The starting design was a nanobody modelled against an HTH arsR-type domain-containing protein, with its three CDR loops resting on a largely helical surface. Nothing was tested at the bench: all structures and binding outcomes here are computed predictions.

Target sequence: MTQLDTNLVNEAAKIYKVLSNSRRISILFFLRNASKEVDVSTIATTLDLAQPVVSKQLGILEKYNLVKHHKHGTHVFYFLNDPDVLSMIDAMIEHVEHTAKEHPTNLY

Starting nanobody: ELQLVESGGGLVQAGGSLTVSCAASGRTEVIYAAGWSRQAPGKERELVAGIRSYGSTYYADTVKGRFTISRDNAKNTLYLQMNSLKPEDTAMYYCAARVWVSYYTLATYWGQGTQVTVSG

This is the structural model for those sequences.
């Protein structure tokens, strides 16, 4: 008989809870479009967020394997690398942009 | 800071082809999406083609099958390949970029335009 293991469902729910934050979503969208790794200061400046806020959000994202980092000297760079995560982000972007067409004053 | 400079416009005969380019410089990391709009004399500016999110493209019905948008990330350059050109494609062609202002707000930056004139 199958062992009941609720960890799969619970882990999935935790990931969606992490994604239900606009700052974390915007960081993921930004990294998806960057096509290369990006340091924390560039993310912070581009998204108009304080650097400690960005570092905290990146730490949360990394805990759930949604982003990874490299160190180059004293600088830490973040990127997206998991094909499953990329696919999930792309589907989310497609859906949101599709829905945004319901706002006829939205210029390109 | 961010600057968009169009080039490649000119005079071309109906049925011909032309490529216009948009070179981005400065704070190019703020660019979320980019595209091309055009404005003919006495008409409103219209969206011609765009790149939505990573890799997603859009084309106005009037140019589908004839125009192709692409970009070269290494050169920070956006291209519009225009084939089977018609006199009604005559317009000033503007590069536009949607850019991050904050984590929840995008704004649109425009280039100065490049003229495309299609003669019979």
């Amino acid at each position: 008989m199958t062992q009941l293991d609720t960890n799969l469902v619970n882990e999935a729910a935790k990931i969606y809870k992490v994604l239900s934050n606009s700052r974390r979503i915007s960081i993921l969208f930004f990294l998806r479009n960057a096509s290369k790794e990006v340091d924390v200061s560039t993310i912070a400046t581009t998204l108009d967020l304080a650097q400690p806020v960005v570092s905290k959000q990146l730490g949360i994202l990394e805990k759930y394997n949604l982003v990874k980092h490299h160190k180059h000297g004293t600088h830490v760079f973040y990127f997206l690398n998991d094909p499953d995560v990329l696919s999930m982000i792309d589907a989310m972007i497609e859906h949101v942009e599709h829905t945004a067409k319901e706002h006829p004053t939205n210029l390109y | 800071e961010l600057q968009l400079v169009e080039s490649g416009g000119g005079l071309v005969q109906a049925g011909g082809s032309l490529t216009v380019s948009c070179a981005a410089s400065g704070r190019t990391e703020v660019i979320y999406a980019a595209g091309w709009s055009r404005q003919a004399p006495g008409k409103e500016r219209e969206l011609v083609a765009g790149i939505r999110s990573y890799g997603s493209t859009y084309y106005a019905d009037t140019v589908k099958g004839r125009f192709t948008i692409s970009r070269d990330n290494a050169k920070n350059t956006l291209y519009l390949q225009m084939n089977s050109l018609k006199p009604e494609d005559t317009a000033m062609y503007y590069c536009a970029a949607r850019v991050w202002v904050s984590y929840y707000t995008l704004a649109t930056y425009w280039g100065q335009g490049t003229q495309v004139t299609v003669s019979g």

Numbering runs sequentially along each chain, without an antibody scheme. In the binder's CDR3, W100 lay against target S26, F29, F30, T46 and L47, while Y103 met target S22, R23 and L49, and R98 reached target Y108. In CDR1, E29 and V30 touched target T42 and T46 respectively, and Y32 hydrogen-bonded to target E97. CDR2 set Y54 against target R32. This design was the first baseline, the best so far against which a mutant was compared.

## Mutant 1: Y54→L, W100→M

With Y54→L and W100→M in place, the binder was predicted to underperform the baseline. No reliable pose emerged. Both mutations removed aromatic rings, so reduced packing against target R32 and the F29/F30 patch is a plausible cause.

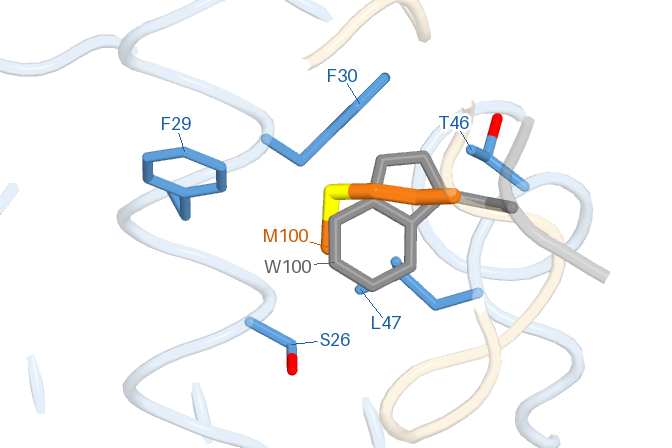
W100→M beside target S26, F29, F30, T46 and L47, with the old side chain gray, the new one orange and target residues blue. Here and below, any dashes link polar atoms that lie close in one sampled model; the description keeps to bonds found in a majority of the models.

## Mutant 2: A34→M, Y58→K

A34→M and Y58→K were expected to improve binding, and both entered the baseline. Position 34 in CDR1 made no lasting target contact either way. In CDR2, K58 gained packing and a backbone hydrogen bond with target Y108, while binder R52 also reached Y108 and binder S53 bonded to target N33. These gains may have outweighed placing lysine near the positive target K101.

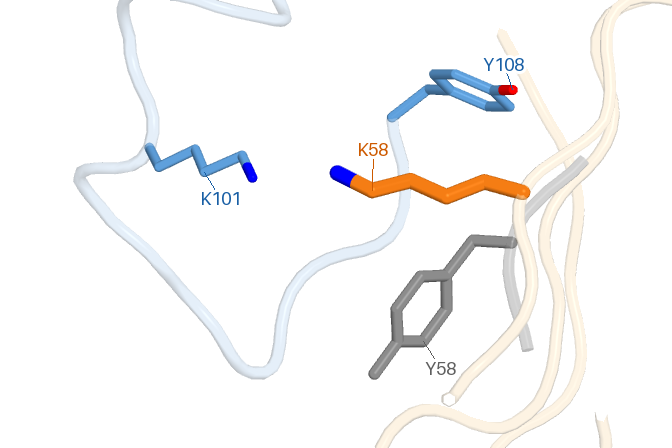
Y58→K with target K101 and Y108.

## Mutant 3: V30→Y, Y103→R

The V30→Y, Y103→R mutant showed a large loss in computed affinity and could not be placed with confidence. Arginine may have been repelled by target R23, where Y103 had rested, and tyrosine may have crowded target T46, the neighbor of V30.

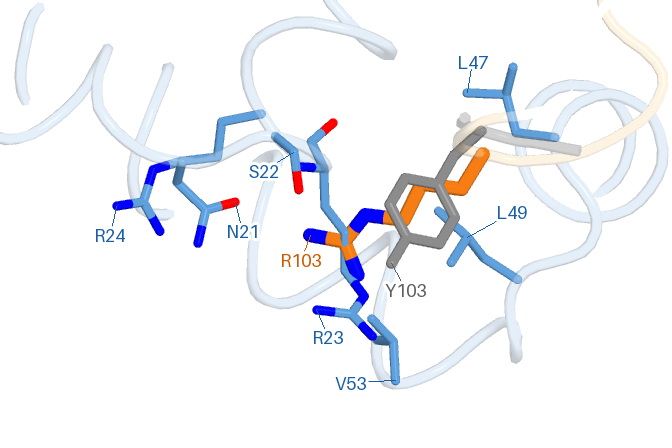
Y103→R laid onto the earlier pose, among target residues including S22, R23, R24 and L49.

## Mutant 4: S53→G, Y103→V

After S53→G and Y103→V, the modelled binder held on more loosely than the baseline. G53 in CDR2 gave up serine's packing on target N33 but bonded to it through the backbone. V103 kept the backbone hydrogen bonds to target S26 and L47 yet lost target S22, suggesting that valine covered this patch less well.

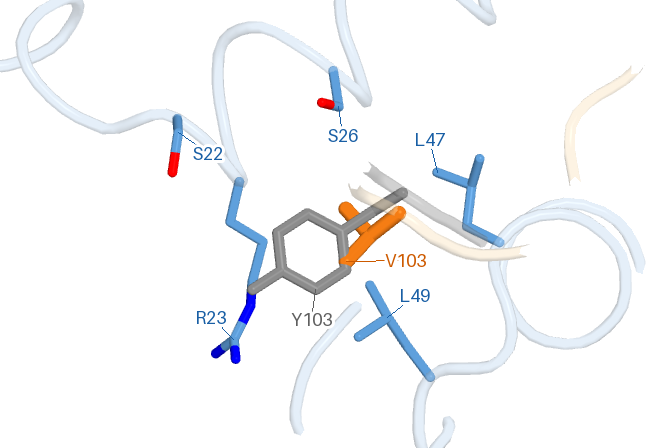
Y103→V with target S22, R23, S26, L47 and L49.

## Mutant 5: A96→K, V101→Y

Carrying A96→K and V101→Y in CDR3, the binder was predicted to fall short of the baseline. K96 gained a hydrogen bond to the target Y108 backbone, while position 101 still only grazed target T46 and D48. Other bonds formed too, but the binder's framework L47 left target L107 and binder S53 lost a bond to target N33, perhaps the cost of accommodating lysine.

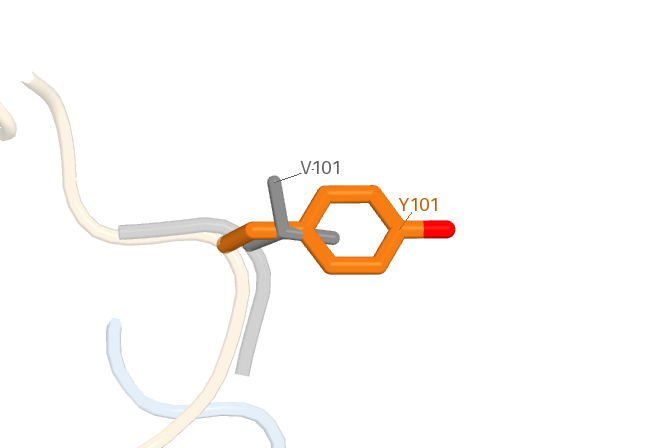
V101→Y, with no target residue close enough to draw.

## Mutant 6: V30→A, S53→G

V30→A and S53→G were expected to strengthen binding, and the pair was carried forward. A30 eased away from target T46, and G53 held target N33 by a backbone hydrogen bond alone. Smaller side chains may have let the loops settle, since binder Y32 gained packing on target N33 and binder S56 bonded to target E94.

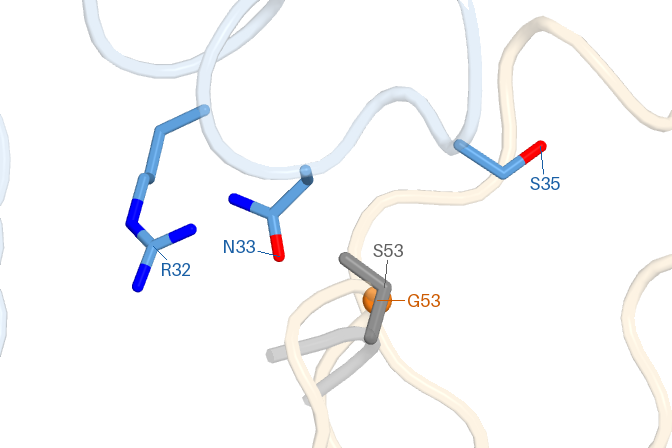
S53→G with target R32, N33 and S35.

## Mutant 7: Y54→L, Y103→V

Pairing Y54→L with Y103→V lowered computed affinity. L54 kept target R32 but lost N33 and D90, while V103 gave up packing on target S22 and S26 and picked up L47. The shorter aliphatic side chains apparently could not match the reach of the rings.

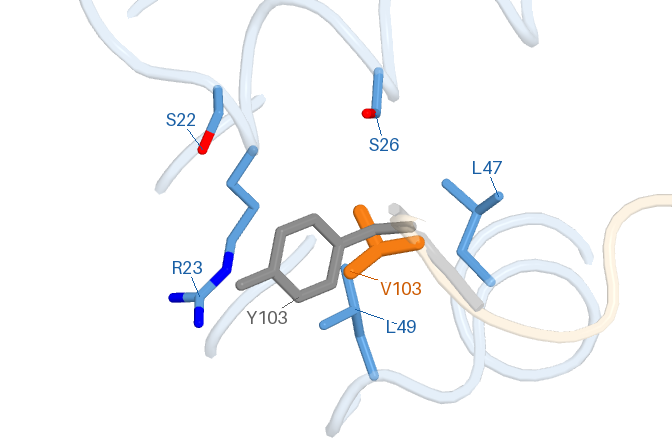
Y103→V beside target S22, R23, S26, L47 and L49.

## Mutant 8: S102→I, Y103→A

After S102→I and Y103→A, the predicted grip was far looser than the baseline's, with no dependable pose. Alanine removed the ring that had covered target S22, R23, S26 and L49. Isoleucine may also have fitted poorly where serine had skimmed target T46, L47 and the charged D48.

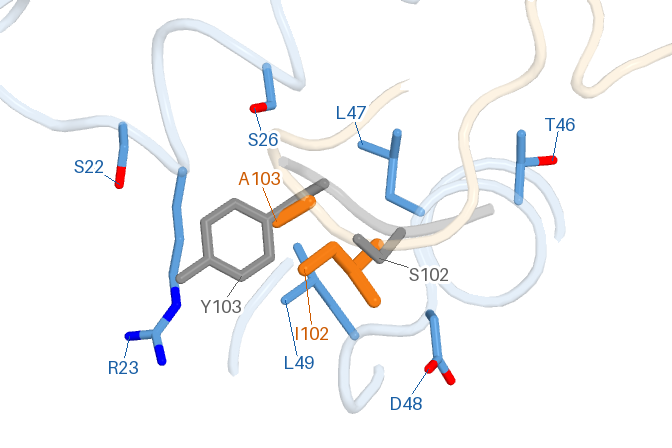
Y103→A and S102→I with target S22, R23, S26 and T46 through L49.

## Mutant 9: E29→I, Y103→V

With E29→I and Y103→V, the binder was predicted to trail the baseline badly, and its placement was uncertain. E29 had only brushed target F30, T42 and T46, so its contacts do not explain why this mutant fared worse than earlier ones carrying V103.

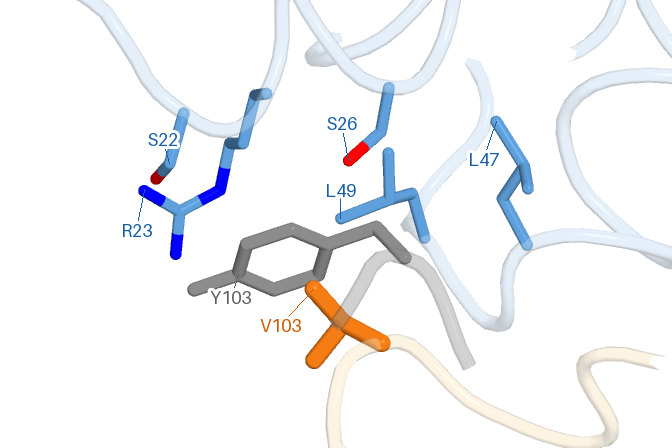
Y103→V laid onto the earlier pose, with target S22, R23, S26, L47 and L49.

## Mutant 10: T57→L, S102→Y

T57→L and S102→Y were expected to weaken binding sharply. Both original residues sat at the margins, T57 near target Y108 and S102 near target T46, L47 and D48. Tyrosine might have crowded that edge, but there was no trustworthy pose to check.

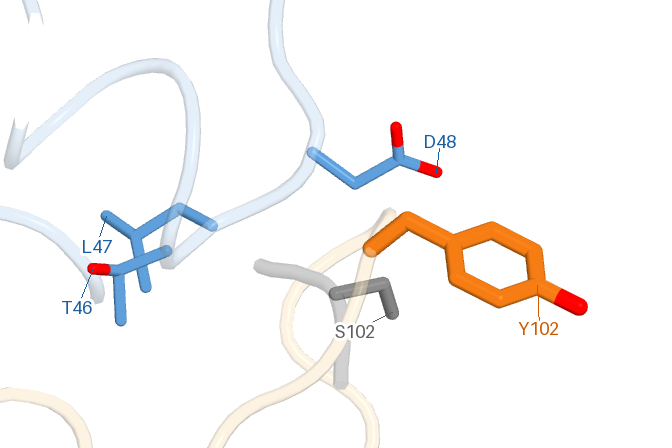
S102→Y laid onto the earlier pose, with target T46, L47 and D48.

## Mutant 11: Y54→R, Y103→V

The Y54→R, Y103→V mutant lost predicted affinity. R54 formed salt bridges with target D90 and E94 but sat near the like charge of target R32. Binder R52 lost target I93, binder S56 lost its bond to target E94, and V103 again covered less than tyrosine. The salt bridges seemingly could not repay those costs.

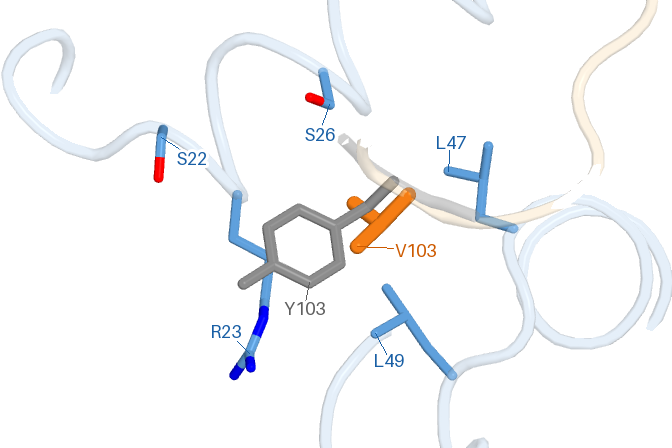
Y103→V among target S22, R23, S26, L47 and L49.

## Mutant 12: W100→M, Y103→V

After W100→M and Y103→V, the modelled hold was much weaker than the baseline's. M100 kept target S26, F29 and F30 but no longer reached T46 or L47. V103 retained tyrosine's partners this time, although shrinking both residues probably thinned the central packing.

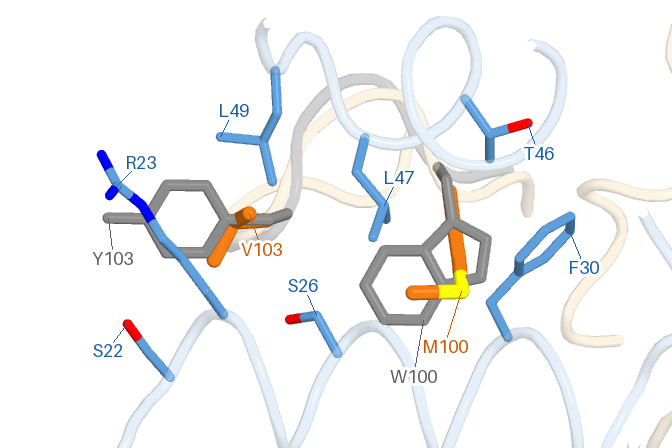
Y103→V and W100→M with target S22, R23, S26, F30, T46, L47 and L49.

## Mutant 13: R27→I, G53→Y

With R27→I and G53→Y, the binder was predicted to fall far behind the baseline. I27 in CDR1 lost arginine's glancing contact with target T45 and T46. Y53 lay against target N33 and S35 but lacked glycine's backbone bond to N33, suggesting that bulk disturbed this close approach.

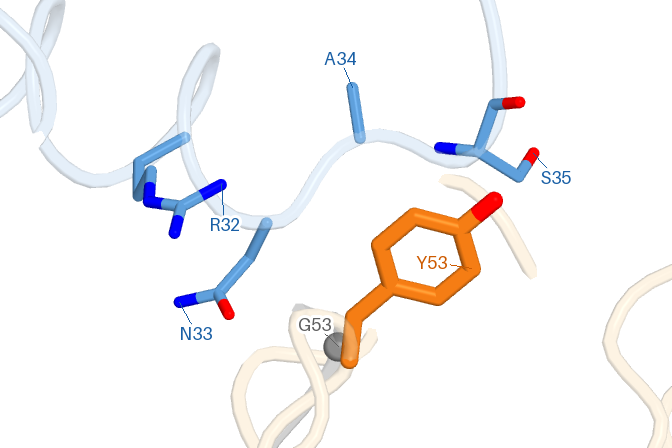
G53→Y with target R32, N33, A34 and S35.

## Mutant 14: Y54→R, S102→G

Y54→R and S102→G were expected to impair binding severely. R54 again bridged to target D90 and E94 beside the positive R32, and binder R52 and S56 again lost target I93 and E94 respectively. G102 kept serine's faint contacts, though it may have made CDR3 too flexible.

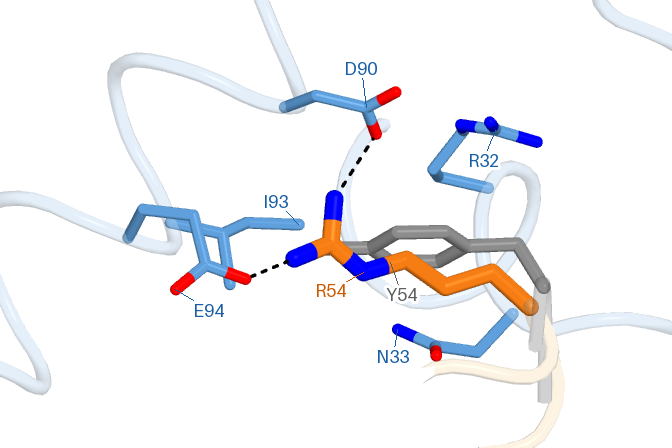
Y54→R with target R32, N33, D90, I93 and E94.

## Mutant 15: Y54→F, S56→I

Combining Y54→F and S56→I raised computed affinity and set a new baseline. F54 left target R32, N33 and D90 for S35, and I56 traded a hydrogen bond to target E94 for packing on Y108. Binder R52 engaged target N33, despite nearing target R32. Nonpolar packing and a rearranged CDR2 could both have helped.

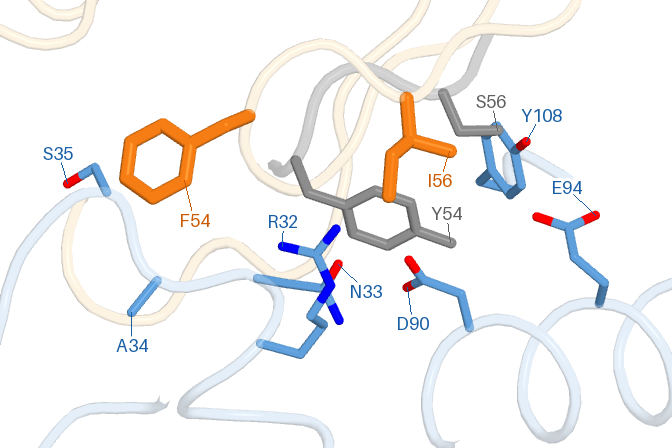
Y54→F and S56→I with target R32 through S35, D90, E94 and Y108.

## Mutant 16: A33→G, W100→M

After A33→G and W100→M, the binder was predicted to hold on far more loosely. Position 33 in CDR1 stayed at the fringe of target Y108. M100 swapped target T46 for S26, while binder Y32 and R52 lost contacts with target N33, hinting at a shift across the interface.

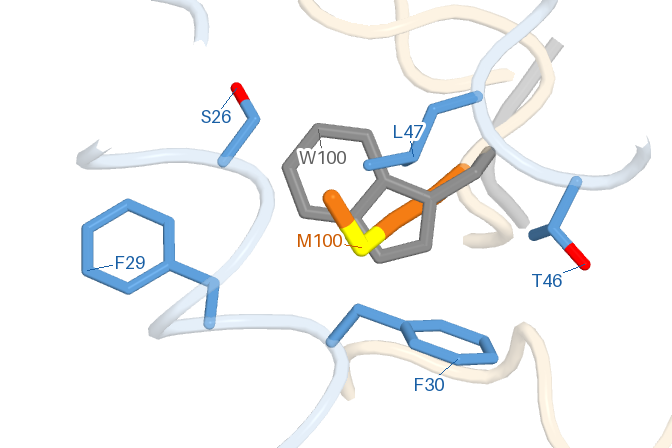
W100→M with target S26, F29, F30, T46 and L47.

## Mutant 17: G35→P, S102→T

With G35→P and S102→T, the modelled binder roughly matched the baseline, and neither mutation was kept. P35, like glycine, hardly met the target's tail. T102 settled against target D48 and binder K58 reached target N106, possibly offsetting the lost bond from binder R98 to the target Y108 backbone.

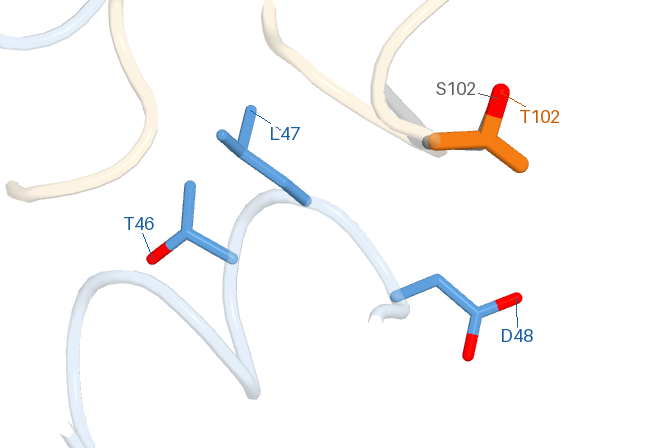
S102→T with target T46, L47 and D48.

## Mutant 18: I56→R, W100→M

I56→R and W100→M were expected to weaken binding greatly. R56 exchanged packing on target Y108 for a salt bridge with E94. M100 gained target S26 but lost F29 and T46, and binder R52 let go of target N33. Added charge pairing again seemed a poor substitute for packing.

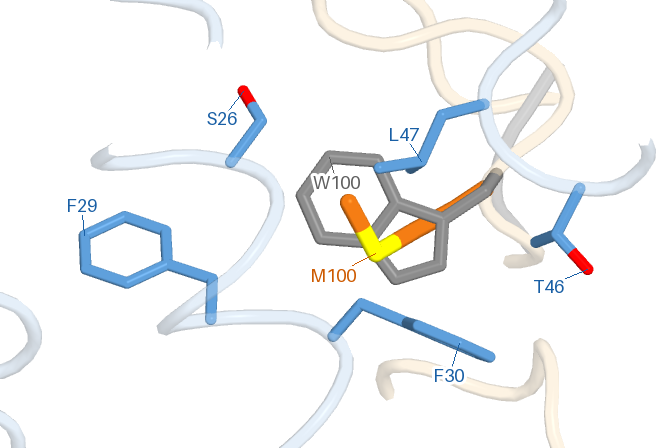
W100→M among target S26, F29, F30, T46 and L47.

## What the target wants

The best design was mutant 15, predicted to bind far better than the start. It carried V30→A, A34→M, S53→G, Y54→F, S56→I and Y58→K.

Final nanobody: ELQLVESGGGLVQAGGSLTVSCAASGRTEAIYAMGWSRQAPGKERELVAGIRGFGITKYADTVKGRFTISRDNAKNTLYLQMNSLKPEDTAMYYCAARVWVSYYTLATYWGQGTQVTVSG

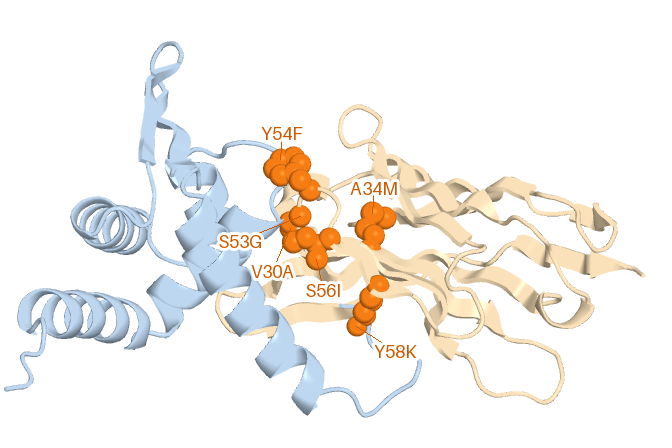
The final complex, with the target pale blue, the binder pale orange and side chains that differ from the start as orange spheres.

Mutations always came in pairs, so preferences at single positions are inferences. The predictions favor large aromatics in CDR3: W100 across target F29, F30, T46 and L47, and Y103 over target S22, R23, S26 and L49, with its backbone bonded to target S26 and L47. Every mutant that replaced either one fared worse.

Around that core, they favor small residues at binder positions 30 and 53, an aromatic at 54, and I56 and K58 against target Y108. In the confidently modelled final interface, binder L47 and A96 also held target L107. Binder R52 formed salt bridges with target D90 and E94, while binder R98 and Y32 engaged target E97.

The predictions argue against bulk at binder positions 53 and 102, although threonine was tolerated at 102 and the mutant with glycine there did badly. They also discourage adding positive residues at 54, 56 or 96, where new polar bonds came with the loss of existing packing.